Side-chain changes in a nanobody designed against a PAAR domain protein

Target sequence: MTGRLIVVGDLHSHGGTMEHGCAHARIDGLAIVRLGDEAACPQHGKTRVATASSGIRYHGAVAACDGDELECGAVLMARQHRVTRI

Starting nanobody sequence: QVQLVESGGGLVQAGGSLRLSCAVSGRTSDIAYLGWFRQAPGKEREFVAGIVTENDRTYVADSAKGRFTISRDNAKNSVYLQMDSLKPEDTALYYCAALEVSYSRSGPRVSSYYYWGQGTQVTVSS

Structure prediction before any mutation:
């Protein structure tokens, strides 16, 4: 977890981005991505966050971190590992 | 607004190597990800390798792991796919792709758009 939560606009290893997140939980204006949130994959179409390892819940669902996976196997990647505002 | 031109494809014997190049031009400031995809006849397009432009973090598909390496040269606005230990199964049309990410001013919404090159053919003979 180590302070690298996933927000909308973050990428996944199959080359897509997280376009959906929690409406009421934001980091720097960007919605936090949680278990079950939808993503698009250029190879697999619609997919969802399958793991969320942060240990932090926002409105009932656990937030995803760098290294968590989508159902299609893509790995989530936080854009800025040195951002201290998380 | 982004143009991608692939080169470096060709015919090679199994076990051989090729290096694909992709020249990236146009407005690139919002491009977050550069990658290679391939499509063999009768199959769906599949991810091969990608690189995050912010920090050069890379991923390679399991089918190519240990054999293919993605890199880029910022000074030349180019991305490369080094393909070693080629197999007949690697025969495909290889596409360079760029992902543009745009943030909404008025909400938490993000949108994305893919730019695709025309493809370069790689044929691996046995």
């Amino acid at each position: 977890m180590t302070g690298r939560l996933i927000v909308v606009g973050d990428l996944h290893s199959h080359g897509g981005t997280m376009e959906h997140g929690c409406a009421h939980a934001r980091i720097d204006g960007l919605a936090i991505v949680r278990l079950g949130d939808e993503a698009a994959c250029p190879q697999h179409g619609k997919t969802r966050v399958a793991t969320a390892s942060s240990g932090i819940r926002y409105h009932g669902a656990v937030a995803a971190c760098d290294g968590d996976e989508l159902e299609c196997g893509a790995v989530l990647m936080a854009r800025q590992h040195r951002v201290t505002r998380i | 607004q982004v143009q991608l031109v692939e080169s470096g494809g060709g015919l090679v014997q199994a076990g051989g190597s090729l290096r694909l190049s992709c020249a990236v031009s146009g407005r690139t400031s919002d491009i977050a990800y550069l990658g290679w995809f391939r499509q063999a006849p009768g199959k769906e397009r599949e991810f091969v390798a990608g690189i995050v432009t912010e920090n050069d973090r890379t991923y390679v598909a399991d089918s190519a792991k240990g054999r293919f390496t993605i890199s880029r040269d910022n000074a030349k606005n180019s991305v490369y796919l080094q393909m070693d230990s080629l197999k007949p199964e690697d025969t495909a049309l290889y596409y360079c792709a760029a992902l543009e990410v745009s943030y909404s001013r008025s909400g938490p919404r993000v949108s994305s758009y893919y730019y695709w090159g025309q493809g370069t053919q790689v044929t691996v003979s046995s």

The target was a zinc-binding Pro-Ala-Ala-Arg (PAAR) domain protein from Rhodanobacteraceae, associated with type VI secretion. The modelled site centered on target residues Val8 to Gly16, where glycines left the backbone accessible. Around them lay the target's nonpolar Leu30, Pro42, Val75 and Met77 and charged Glu19, Asp66 and Arg79. All structures and effects described here were computed, not measured.

Each round altered the binder and compared it with the reference, the best design so far, initially the starting nanobody. Residues are numbered sequentially along each chain, not by an antibody scheme.

Round 1 made the change Tyr114Val in CDR3. The tyrosine had hydrogen-bonded to the backbone of target Gly15 and Gly16 and packed against Gly15 and Pro42. Predicted affinity decreased, and the change was dropped. No reliable binding mode emerged, perhaps because valine is short and has no polar group.

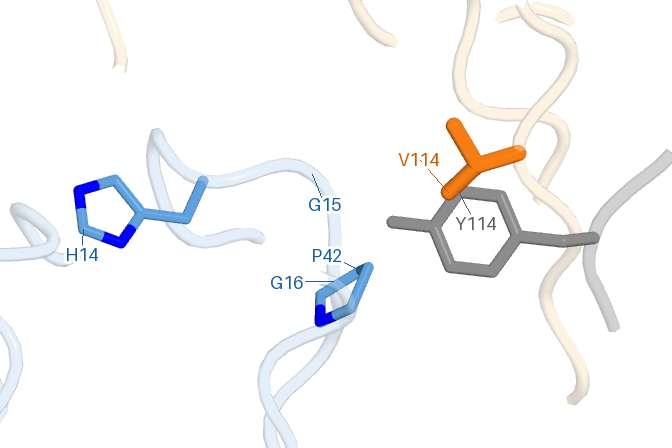
Tyr114Val near target Gly15, Gly16 and Pro42, with the old side chain gray, the new one orange and target residues blue. Here and below, any dashes link polar atoms that lie close in one sampled model; some don't hold up in repeat predictions, and the text doesn't count them.

Round 2 replaced the same tyrosine through Tyr114Thr. The modelled interaction got weaker, so tyrosine stayed. Threonine kept a hydrogen bond to target Gly15 but lost the other contacts, suggesting that a hydroxyl could not compensate for a shorter reach.

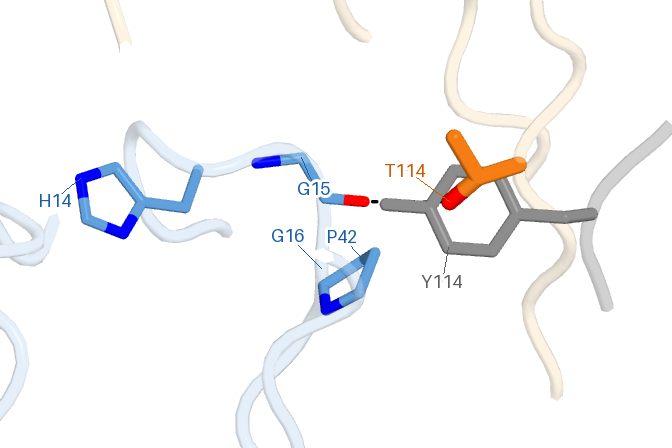
Tyr114Thr beside target Gly15, Gly16 and Pro42.

In round 3, Tyr103Ser changed a CDR3 residue that lay against target Gly9 and Leu30 and hydrogen-bonded to Arg79. This was predicted to be strongly deleterious and was rejected. The complex could not be modelled with confidence. The ring probably both covered nonpolar surface and held its hydroxyl within reach of a partner.

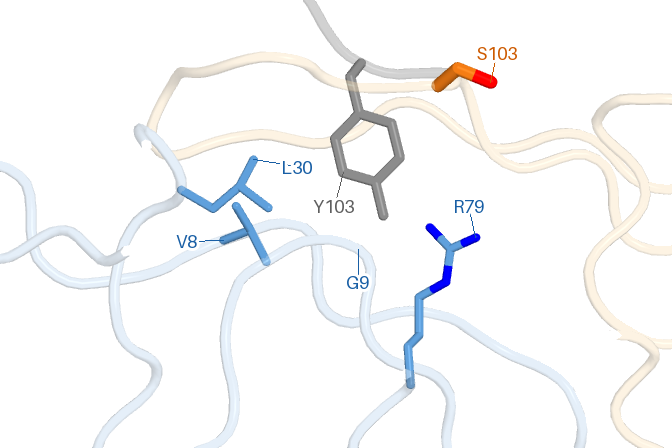
Tyr103Ser, overlaid on the earlier pose, with target Gly9, Leu30 and Arg79.

Round 4 combined Tyr33Trp in CDR1 with Ser102Arg in CDR3. Tyr33 had touched target Leu11 and Gly15 and bonded to the Ser13 backbone, whereas Ser102 had no persistent contact. Predicted affinity increased, and the pair entered the reference. Trp33 packed on target His14 and Gly15, Arg102 remained unengaged, and the binder's Glu54 and Pro108 gained contacts with target Gln80 and Arg26, respectively. The broader ring may have helped, but neither change could be credited alone.

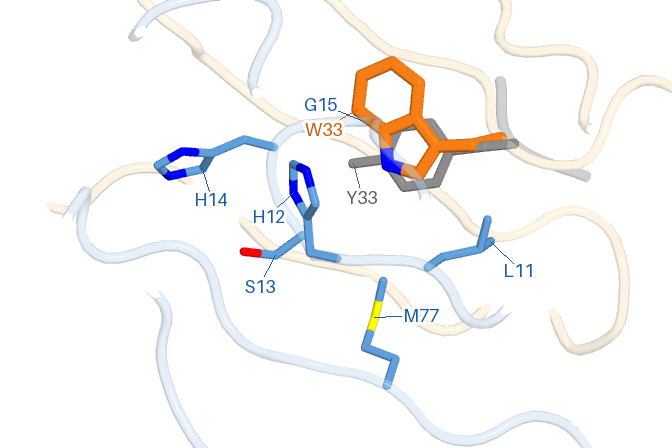
Tyr33Trp among target Leu11, Ser13, His14 and Gly15.

Round 5 introduced Val52Pro in CDR2, where valine rested on target Leu11 and Met77. The modelled interaction got stronger, and proline was carried forward. It touched the same two residues, while binder Glu54 gained packing against target Arg79. Proline may have steadied the loop while preserving a nonpolar contact.

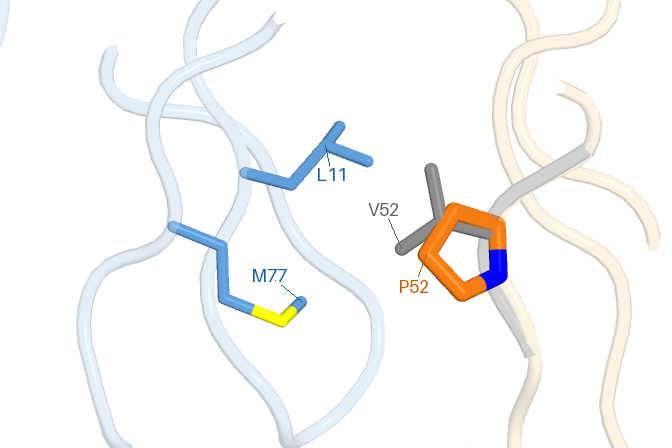
Val52Pro against target Leu11 and Met77.

In round 6, Gly107Thr added a side chain at a CDR3 position that only grazed target Arg26. Predicted affinity fell sharply, and glycine was retained. Threonine made the same marginal contact, but binder Glu54 lost its hold on target Gln80. The loop may have needed a backbone conformation that glycine adopts more easily.

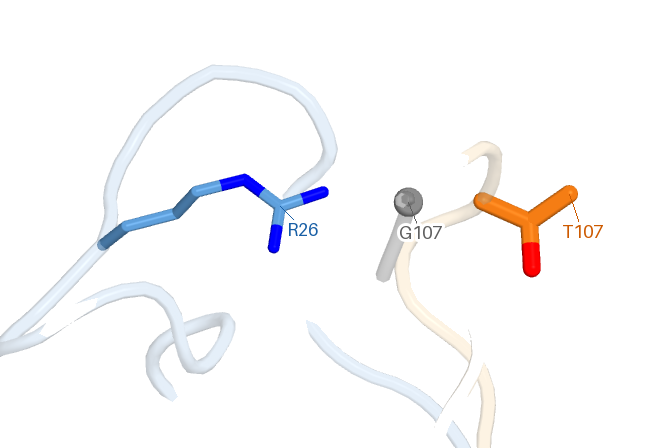
Gly107Thr near target Arg26.

Round 7 tested Tyr113Lys, at a CDR3 position without lasting target contact. The change was expected to enhance affinity and joined the reference. Lysine did not engage the target either, although binder Arg45 and Tyr103 gained hydrogen bonds to the backbone of target Pro42 and Gly9, respectively. Its own contacts did not explain the gain.

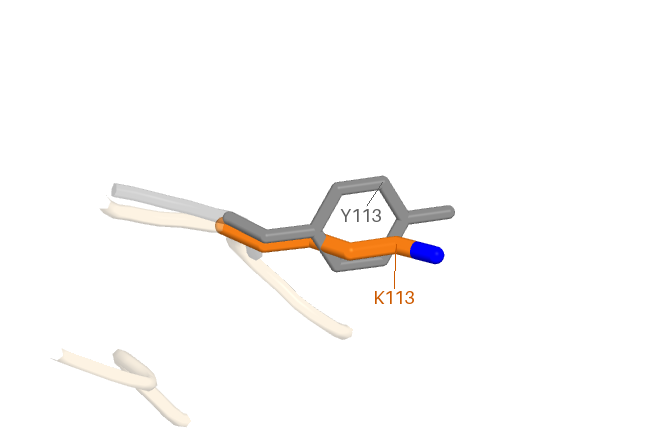
Tyr113Lys, with no target residue near enough to be drawn.

Round 8 made Pro108Arg in CDR3, replacing a proline that leaned on target Arg26. Predicted affinity was much lower, and the variant was discarded. The binder shifted position, leaving the new arginine only brushing target Leu30. Loss of proline's rigidity, or a positive charge introduced near target Arg26, could have been responsible.

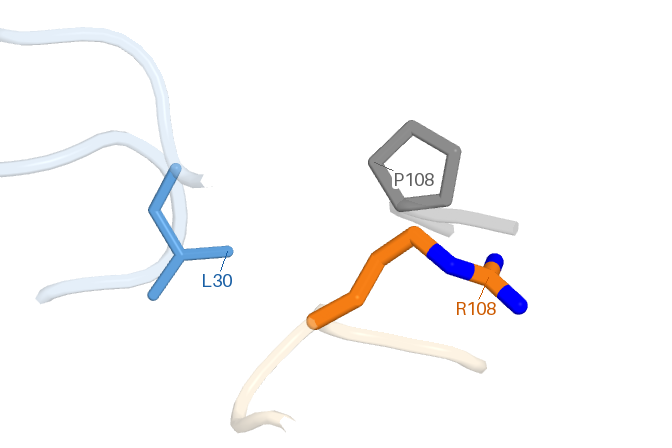
Pro108Arg near target Leu30, with the old binder overlaid on the new pose.

Round 9 turned to Val110Thr, at a CDR3 site packed against target Val8 and Gly9. The modelled interaction became far weaker, so valine remained. Threonine touched the same residues but gained no hydrogen bond to the target. Since the two side chains are similar in shape, the likely cost was placing a hydroxyl on a nonpolar patch.

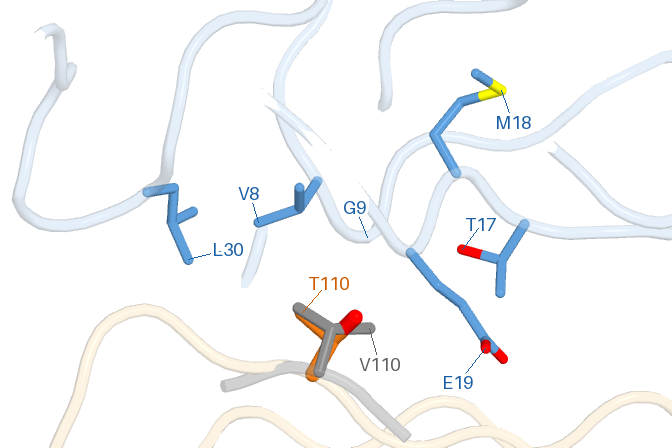
Val110Thr against target Val8 and Gly9.

Round 10 introduced Tyr114Arg. In the reference, this tyrosine bonded to the backbone of target Gly15 and packed on Gly15 and Pro42. The change was predicted to be beneficial and was adopted. Arginine kept the hydrogen bond and the Pro42 contact. Elsewhere, binder Asp30 reached target Thr84 and Arg85, although binder Ser112 lost its bonds to target Glu19. Taken with valine and threonine, tested in an earlier background, this suggested that the position needed length and a hydrogen-bond donor more than an aromatic ring.

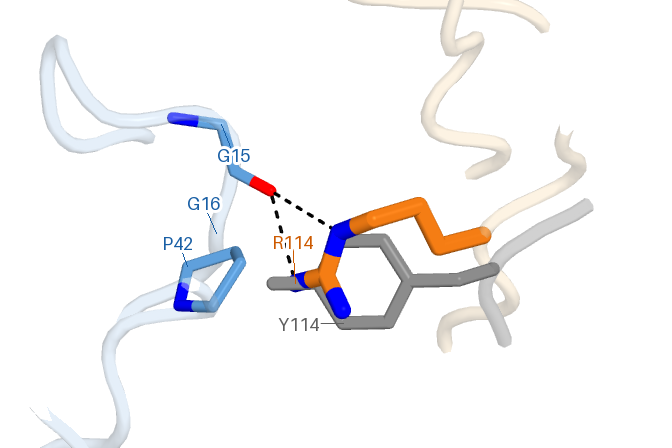
Tyr114Arg beside target Gly15, Gly16 and Pro42.

Round 11 paired Ser29Gly in CDR1 with Tyr103Arg. Ser29 had scarcely reached target Arg85. Tyr103 by now packed on target Leu30, Arg82 and Val83 and hydrogen-bonded to Gly9, Arg79 and Thr84. The pair was expected to reduce affinity greatly and was rejected. Gly29 made no stable contact, and Arg103 kept only the Leu30 packing and the backbone bond to Thr84. A cation probably suited this arginine-flanked site poorly, though the glycine may also have contributed.

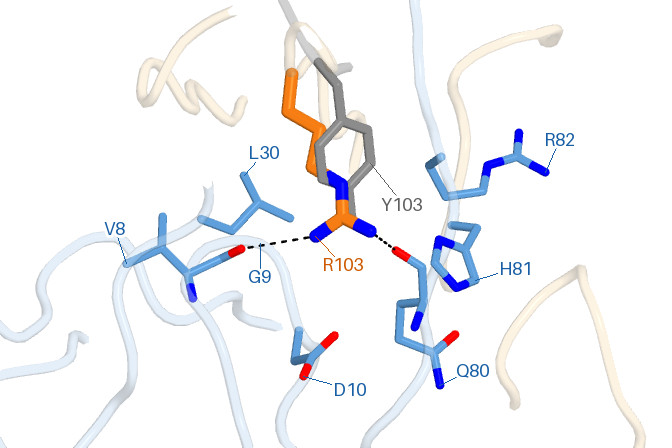
Tyr103Arg among target Gly9, Leu30 and Arg82.

In round 12, Trp33Tyr accompanied Arg109Gly in CDR3. Trp33 had covered target His14 and Gly15, while Arg109 packed against target Gly29 and bonded to its backbone. Together they were predicted to be neutral, and the reference stood. Tyr33 contacted target Leu11, Ser13, Gly15 and Met77, and Gly109 just grazed target Leu30. Either aromatic residue seemed workable at position 33, unless the two changes offset each other.

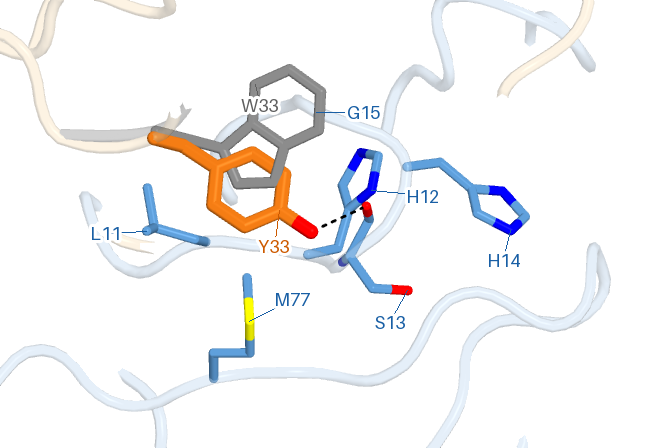
Trp33Tyr among target Leu11, Ser13, His14, Gly15 and Met77.

Round 13 combined Trp33Met, at the same contact with target His14 and Gly15, and Arg57Lys in CDR2, where arginine formed a salt bridge with target Asp66. Predicted affinity dropped steeply, and neither was kept. Met33 packed on target Leu11 and Gly15, but Lys57 had no consistent partner despite retaining the charge. The missing ring, the broken salt bridge or both could have accounted for the loss.

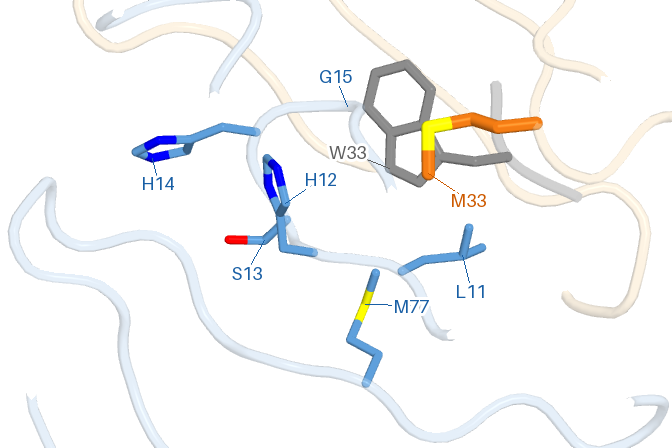
Trp33Met near target Leu11, His14 and Gly15.

Round 14 made two CDR3 changes, Leu99Pro and Val110Ile. Leu99 had rested on target Gly16 and Thr17, and Val110 on target Val8 and Gly9. The combination was predicted to be highly deleterious and was set aside. It gave no dependable model of the complex. Proline may have distorted the base of the loop, or isoleucine may have crowded its site.

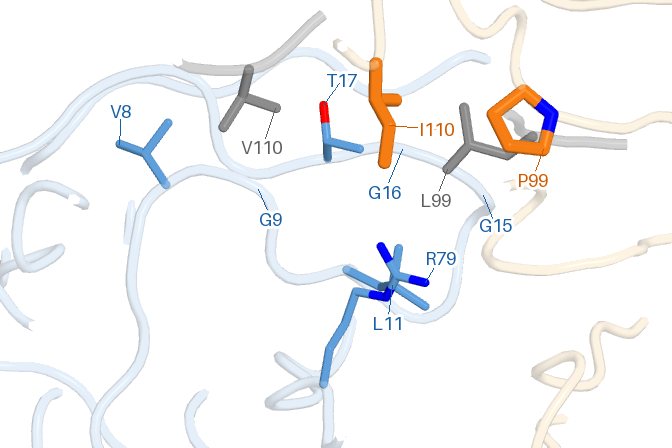
Leu99Pro and Val110Ile, overlaid on the earlier pose, with target Val8, Gly9, Gly16 and Thr17.

Round 15 tested Arg109Ser alone, replacing the arginine that packed on and bonded to target Gly29. Predicted affinity was essentially unchanged, and the reference was retained. Serine made no regular target contact. Together with round 12, this implied that the Gly29 interaction was dispensable.

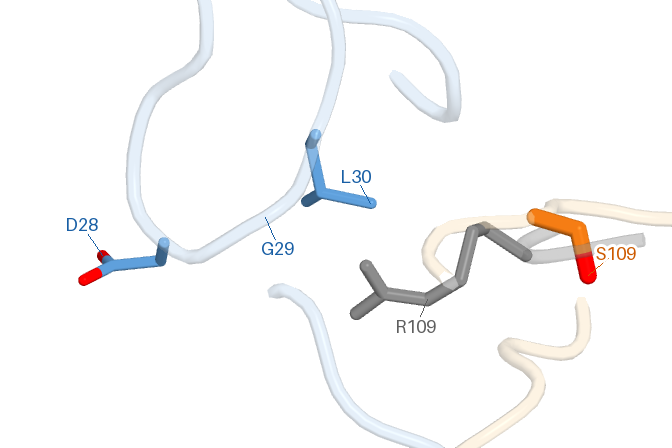
Arg109Ser near target Asp28, Gly29 and Leu30.

In round 16, Tyr59Ile changed a CDR2 residue spanning target Ser13, Val75 and Met77. The modelled interaction was much weaker, and tyrosine was kept. Isoleucine reached only Ser13, so hydrophobicity apparently could not replace the breadth of the ring.

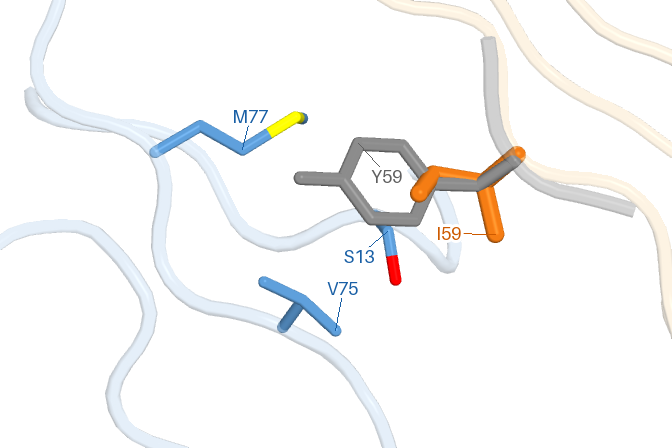
Tyr59Ile beside target Ser13, Val75 and Met77.

The best design was therefore the reference from round 10, carrying Tyr33Trp, Val52Pro, Ser102Arg, Tyr113Lys and Tyr114Arg. Its interface was modelled confidently, and its predicted affinity was far higher than that of the starting nanobody.

Final sequence: QVQLVESGGGLVQAGGSLRLSCAVSGRTSDIAWLGWFRQAPGKEREFVAGIPTENDRTYVADSAKGRFTISRDNAKNSVYLQMDSLKPEDTALYYCAALEVRYSRSGPRVSSKRYWGQGTQVTVSS

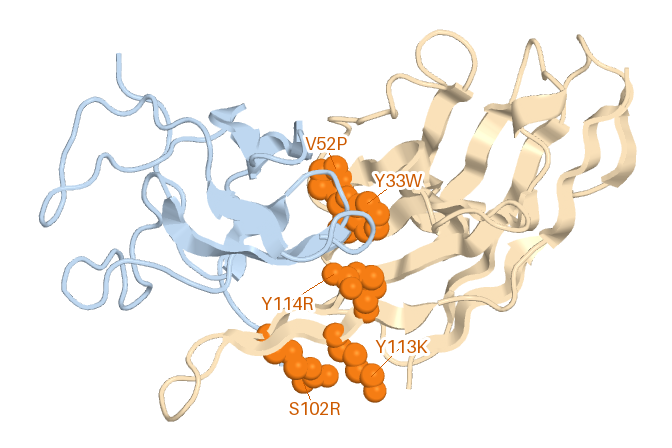
The final complex, with the target pale blue, the binder pale orange and side chains that differ from the start as orange spheres.

For this target, the predictions favored a binder that covered nonpolar patches and hydrogen-bonded to exposed backbone. They favored tyrosine at binder position 103, between target Gly9, Leu30 and Arg79, and at 59, across target Val75 and Met77. Valine suited position 110 against target Val8, proline suited 52 against target Met77, and a long donor, preferably arginine, suited 114 at target Gly15 and Pro42. Paired changes gave less certain support for an aromatic residue at 33, arginine at 57 facing target Asp66, and leucine at 99. Lysine was preferred to tyrosine at 113 for unclear reasons, while 109 appeared tolerant. The predictions argued against shortening the side chains at 59, 103 or 114, adding polarity at 110, and disturbing the binder's Gly107 and Pro108, which probably shaped CDR3.